Researcher: The target is a nuclear transport factor 2 family protein from Bacteroides, and the binder is an 88-residue minibinder.

Target sequence: MKKILIPFLLIAFLFCGCQKKTTPTEMAGAKKSISEMLDRSFQAFMDKKLDSISVLLADSGLFCGTDPGELWNKKAICDEYAKVFADTSIKSQMPKPDKREILVQKDGKSAIVIEQLKGLSFCPNVPLRWVYYVVKEKEGWKINFSSIALIPYNKDLPMINKAVEQQK

Starting design: MTFLEEVQRESGGSGGFHVLFFIPVPEVRDAIRRAIRSIPRETRHALDLDELAREIVRRLRAAGHRPSRKVILLAAAMAAREVIDERR

Predicted starting complex, target first:
Amino acid sequence: MKKILIPFLLIAFLFCGCQKKTTPTEMAGAKKSISEMLDRSFQAFMDKKLDSISVLLADSGLFCGTDPGELWNKKAICDEYAKVFADTSIKSQMPKPDKREILVQKDGKSAIVIEQLKGLSFCPNVPLRWVYYVVKEKEGWKINFSSIALIPYNKDLPMINKAVEQQK
Amino acid sequence: MTFLEEVQRESGGSGGFHVLFFIPVPEVRDAIRRAIRSIPRETRHALDLDELAREIVRRLRAAGHRPSRKVILLAAAMAAREVIDERR
């Protein structure tokens, strides 16, 4: 009976000490796969291919637009894309990001992504920022959270506030 | 509820995302520009944005167009930009 207890405790210590750490090669592989997934999402938006966007969205995801009322679950944002992509009188326009930062988490199964862009036709001088939380699922990397916001220069804030007040 | 607020009301959405990431196709863009510029300058500078958007939609429809909600929001944004540029 004493000999059985010792092997069990040794096995428990080995399991605690054998937890796999994400390697630099695996981190680089995750960054590459995440970048490729985001590039596919961008191209699908430009091509108005809803099914190609939808497969990249996590079912439990939260997706935020630029307006305060734009907080969408997957069904809601896909319904919105369906309406917009069906409109043949408009076309997609999104500048390529000029910055992309991918912060893979310690487990190698999730990441925070920052993208920045500027040059939108109706606000060409106001930069924007995407924030993503991406998760690795069986099918590949998925967007679990996204938010896009205008990030005006601080020096412009007084004039922005003045413009908003004049609309009251 | 203003005209533009009503136009913006969609299934769970607003017009912000759509206005920023879409532009009219060239034929529609040109129709919008014609509608804006057919409003006398003094009139389009005196109207608020909601009134201006209503007038543009009226002129688009008189010209045989059926602008979508997205096109109406884009037209309002284009008109606001034209008025701002004219004041400089």

How does the binder sit?

Modeller: All structures and binding effects here are computed, not measured. The binder lays a loop and short strand along the target. Its F21 and F22 rest among hydrophobic target residues, including F45, while the backbones of F21, I23 and V25 hydrogen-bond to target Q93, K91 and S89. A binder helix carrying L74, A77 and M78 covers target F122. Each round is compared with the incumbent, the best design so far.

Researcher: Is A to N at position 77 of the binder worth it?

Modeller: Probably, yes. A gain in binding is predicted. The helix alanine simply touches target F122, whereas asparagine keeps that contact and hydrogen-bonds to the F122 backbone. Satisfying that polar group may help, though packing also shifts elsewhere, with binder F21 reaching target W130. This becomes the incumbent.

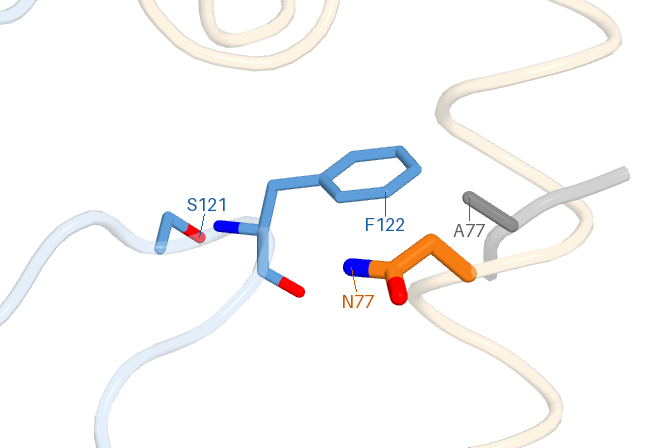
A to N at binder position 77 beside target S121 and F122, with the old side chain gray, the new one orange and target residues blue. Each close-up shows one of several predicted models, with close polar atoms joined by dashes; the text follows the consensus of the predictions, so the two can differ.

Researcher: Is P to S at position 24 neutral for binding?

Modeller: No, it is predicted to be severely detrimental. This strand proline only grazes target S89, I90 and K91, yet with serine the binder has no reliable placement. Proline restricts the backbone, so it may hold its hydrogen-bonding neighbours in shape. It stays.

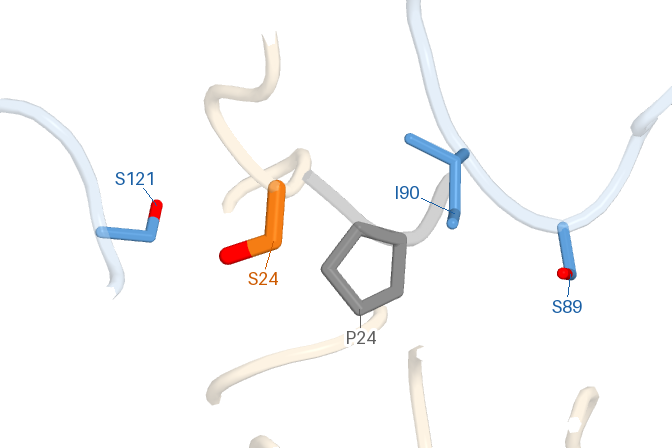
P to S at binder position 24, with target S89, I90 and S121.

Researcher: Would V to S at position 25 make the binder better?

Modeller: Probably not; it looks worse in the prediction. This loop residue keeps its backbone hydrogen bond to target S89, but trades contact with I90 for K91, and binder F22 loses target F85. A small polar side chain seems a poor partner for I90. Valine stays.

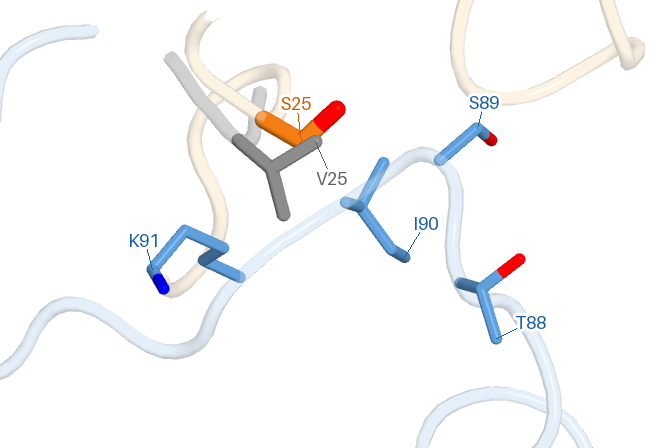
V to S at binder position 25, with target S89, I90 and K91.

Researcher: Following L to R at position 20, how does the binder compare with the incumbent?

Modeller: It is predicted to bind worse. The loop leucine lies against target T66 and F122. Arginine keeps both, adding a hydrogen bond to T66 and a salt bridge to E70, while binder V19 loses F122. Perhaps the new bonds cannot repay the cost of drawing a charge out of water. We keep leucine.

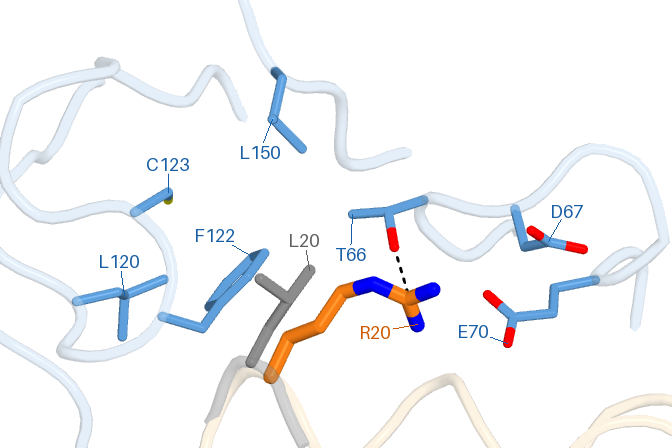
L to R at binder position 20, with target T66, E70 and F122.

Researcher: What is the expected outcome of F to A at position 17 with H to G at 18?

Modeller: Likely comparable to the incumbent, which stays. In the loop, F17 touches target G65, W72, Y81, W130 and I148 and has a backbone hydrogen bond to E70; alanine retains only W72. Glycine gives up histidine's contacts with E80 and V84, while binder K70 gains a salt bridge to E80. Either that compensates, or these loop contacts are worth less than they appear.

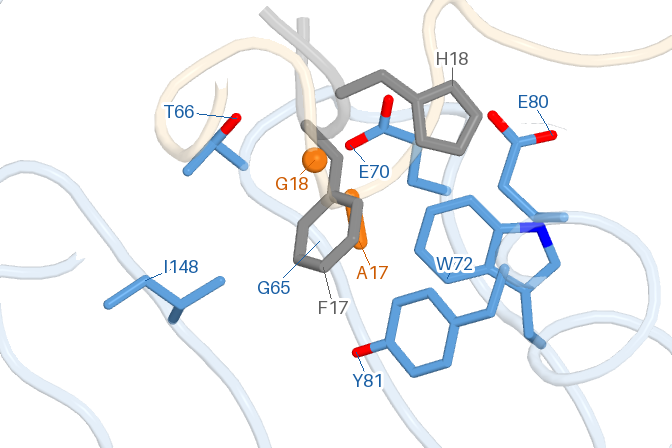
F to A at binder position 17 and H to G at 18, with target W72, E80 and Y81.

Researcher: What about N to Y at position 77? Worth it?

Modeller: Not for binding; no change is expected. Tyrosine still meets target F122 but loses the hydrogen bond to its backbone, and binder L74 regains contact with I90. Packing may make up for the bond, so asparagine is not the only workable choice, though it remains in place.

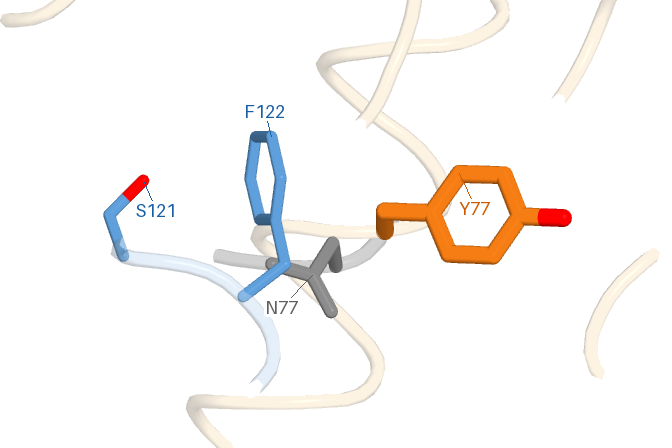
N to Y at binder position 77, with target S121 and F122.

Researcher: Is P to F at position 24 with V to H at 28 a neutral change?

Modeller: No, a large loss is predicted, and both are dropped. The proline's light contacts and the helix valine's contact with target S89 give way to a complex with no dependable arrangement. Removing proline again fits a role in backbone shape, but the histidine could also contribute.

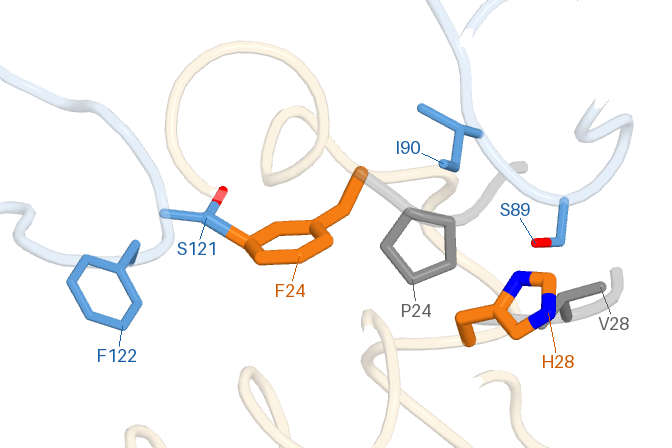
P to F at binder position 24 and V to H at 28, with target S89 and I90.

Researcher: Would V to L at position 25 improve things?

Modeller: Probably not; modelled binding is weaker. Leucine preserves the backbone bond to target S89 and the contacts with S89 and I90, and adds K91, while binder H18 loses E80. The contacts offer no clear explanation. With serine also worse, valine's particular shape may matter, and it stays.

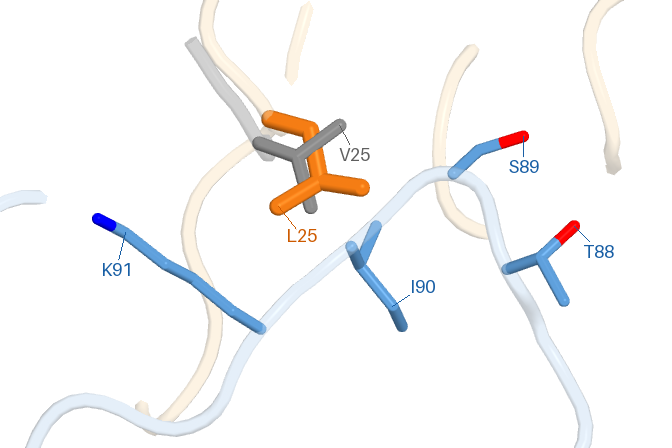
V to L at binder position 25, with target S89, I90 and K91.

Researcher: After F to E at position 22 and P to S at 24, how does it compare?

Modeller: It is predicted to bind far worse, and the pose is again uncertain. F22 normally nestles among target F45, V84, F85 and I90, an unpromising place for a charge. But serine at 24 has this effect alone, so we cannot judge the glutamate. Neither is kept.

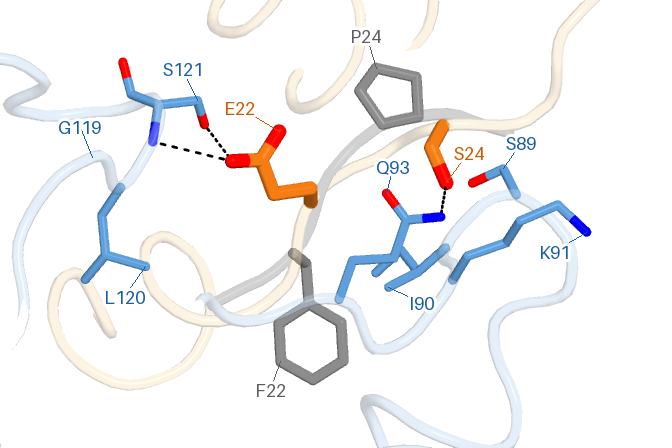
F to E at binder position 22 and P to S at 24, with target I90, K91 and Q93.

Researcher: What do you expect from H to D at position 18 with I to E at 23?

Modeller: Binding is likely improved. Aspartate loses histidine's contacts with target E80 and V84 and finds no steady partner in this model. On the strand, glutamate keeps isoleucine's backbone bond to K91 and its contacts with K91 and Q93, then adds a salt bridge to K91 and a hydrogen bond to S121. An acid suits that polar patch, though the pair shares the credit. Both enter the incumbent.

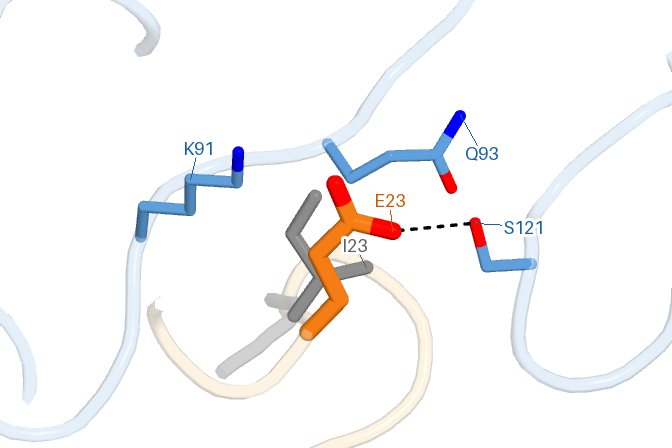
I to E at binder position 23, with target K91, Q93 and S121.

Researcher: Is F to N at position 17 with E to D at 23 worth making?

Modeller: Probably not; binding is predicted to fall sharply. Asparagine keeps target W72 but loses phenylalanine's contact with Y81. The shorter aspartate still bonds to S121 and the K91 backbone, but no longer forms the salt bridge. Either mutation could be responsible, and the incumbent stands.

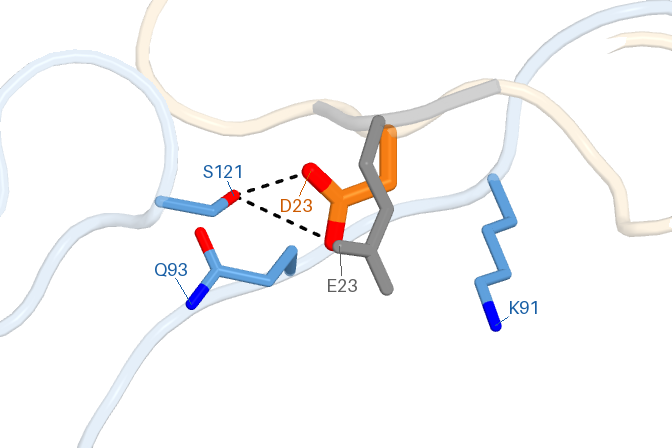
E to D at binder position 23, with target K91, Q93 and S121.

Researcher: Is F to H at position 22 with V to I at 25 neutral?

Modeller: No, the prediction is detrimental. Histidine gains a hydrogen bond to target S92 and contact with K91 but loses F85, and binder F21 loses L128. Isoleucine reproduces valine's contacts. A polar ring may suit this hydrophobic site less well, but the other replacements at 25 also fare worse, so the cause is open. Both are discarded.

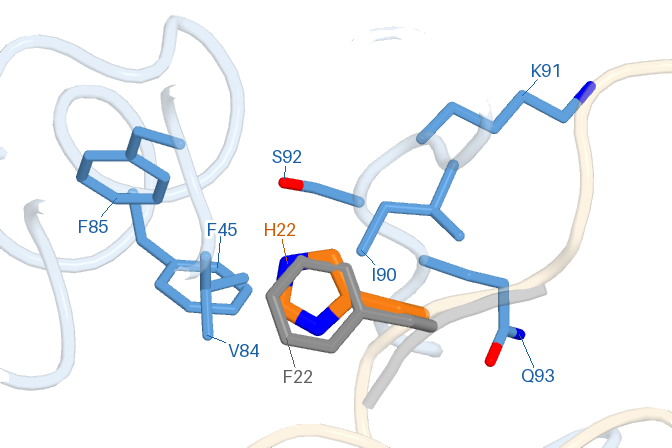
F to H at binder position 22, with target F45, F85 and S92.

Researcher: Would E to D at position 23 with K to R at 70 make it better?

Modeller: Probably not; computed binding looks unchanged, so the incumbent stays. Aspartate again loses the salt bridge to target K91. On the helix, arginine keeps lysine's contacts with V84 and I90 and gains a salt bridge to D87. One bridge may offset the other, or the earlier large drop may owe more to asparagine at 17.

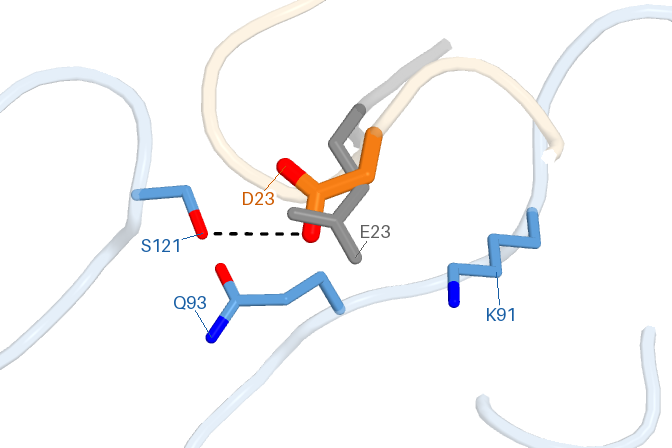
E to D at binder position 23, with target K91, Q93 and S121.

Researcher: Following G to M at position 13 and N to H at 77, where does the binder stand?

Modeller: It is predicted to bind worse, and neither is retained. Loop position 13 has no lasting target contact either way. Histidine touches target F122 without bonding to its backbone, and binder E23 and R81 lose their hydrogen bonds to S121. Since tyrosine tolerates losing the F122 bond, the wider disturbance or the loss of a flexible glycine may matter more.

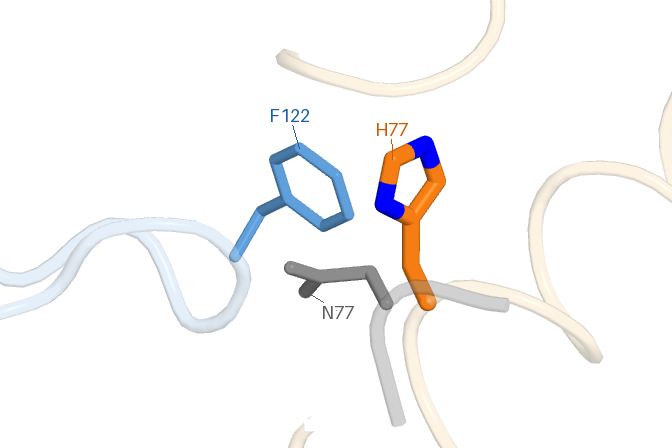
N to H at binder position 77, with target F122.

Researcher: What is the expected outcome of R to L at position 81?

Modeller: Likely comparable. The helix arginine touches target P124 and hydrogen-bonds to the S121 backbone. Leucine keeps only P124, while binder F17 regains a backbone bond to E70. The arginine's bond appears dispensable, but with no gain the incumbent stays.

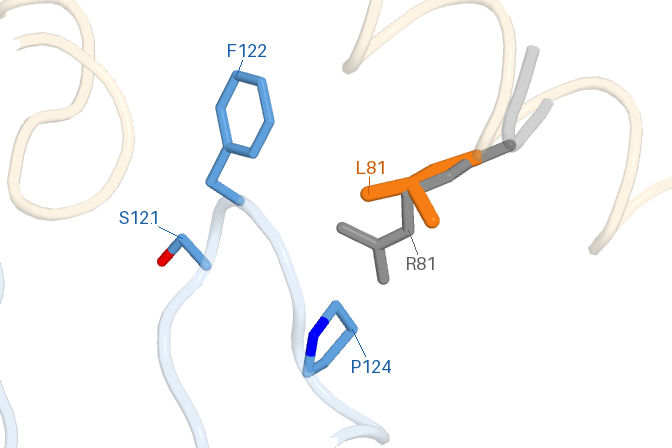
R to L at binder position 81, with target S121, F122 and P124.

Researcher: And K to M at position 70, is that worth it?

Modeller: Probably, yes; stronger binding is predicted. Lysine lies against target V84 and I90. Methionine touches only I90, and binder L20 gains L150. An uncharged chain plausibly sits more easily by this hydrophobic surface than lysine or arginine, and nearer target K83 it would avoid any repulsion. It joins the incumbent.

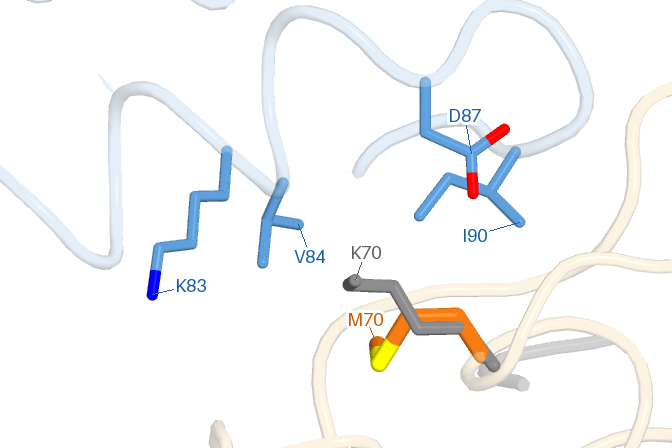
K to M at binder position 70, with target K83, V84 and I90.

Researcher: Is S to F at position 68 neutral?

Modeller: No, it is predicted to be strongly detrimental. The loop serine hydrogen-bonds to target D87, while phenylalanine cannot and finds no stable contact. Binder R69 also comes close to the like charge of target K83, and binder D18 loses a hydrogen bond to T66 that it makes in the incumbent. The bulky ring may displace this edge of the interface. Serine stays.

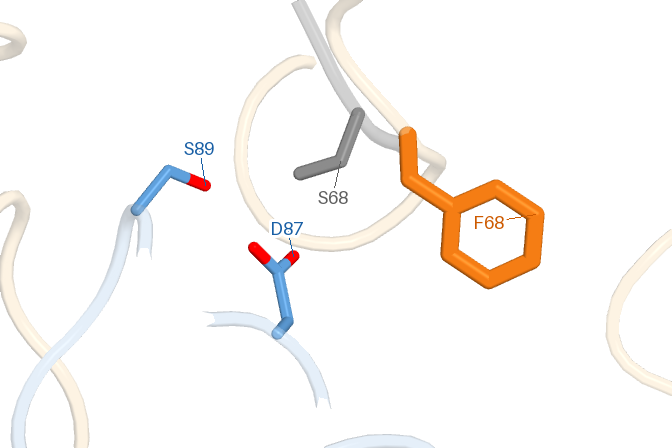
S to F at binder position 68, with target D87 and S89.

Researcher: Which design is best overall?

Modeller: The one carrying H to D at 18, I to E at 23, K to M at 70 and A to N at 77. It is predicted to bind far better than the start, with a confidently modelled interface.

Final design: MTFLEEVQRESGGSGGFDVLFFEPVPEVRDAIRRAIRSIPRETRHALDLDELAREIVRRLRAAGHRPSRMVILLAANMAAREVIDERR

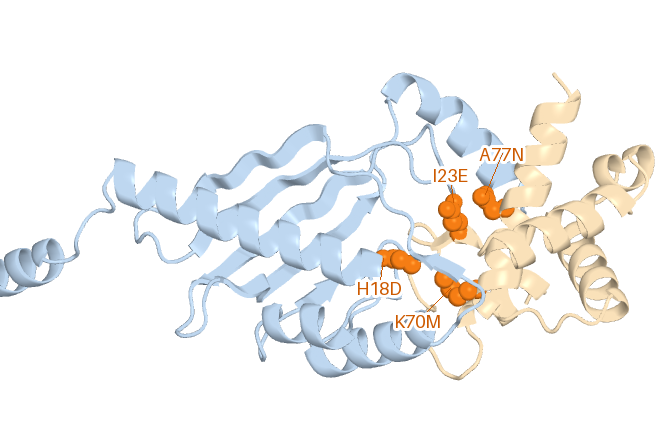
The whole final complex, with the target pale blue, the binder pale orange and side chains that differ from the start as orange spheres.

Researcher: So what does this target want from a binder?

Modeller: The predictions favor a hydrophobic centre with backbone pairing to target S89, K91 and Q93. Binder F21 and F22 supply aromatic rings around target F45, although neither is tested alone. Leucine at 20, proline at 24 and valine at 25 each beat every single replacement tried.

Around that centre, they favor glutamate at 23 by target K91, introduced together with aspartate at 18; methionine at 70 against I90; serine at 68 bonding to D87; and asparagine at 77 by F122, where tyrosine does about as well. Position 81 accepts arginine or leucine.

They argue against removing the proline, resizing the valine, putting arginine at 20 or placing a bulky ring at 68. An added hydrogen bond or salt bridge does not by itself ensure better predicted binding, especially where it replaces a well-fitted hydrophobic side chain.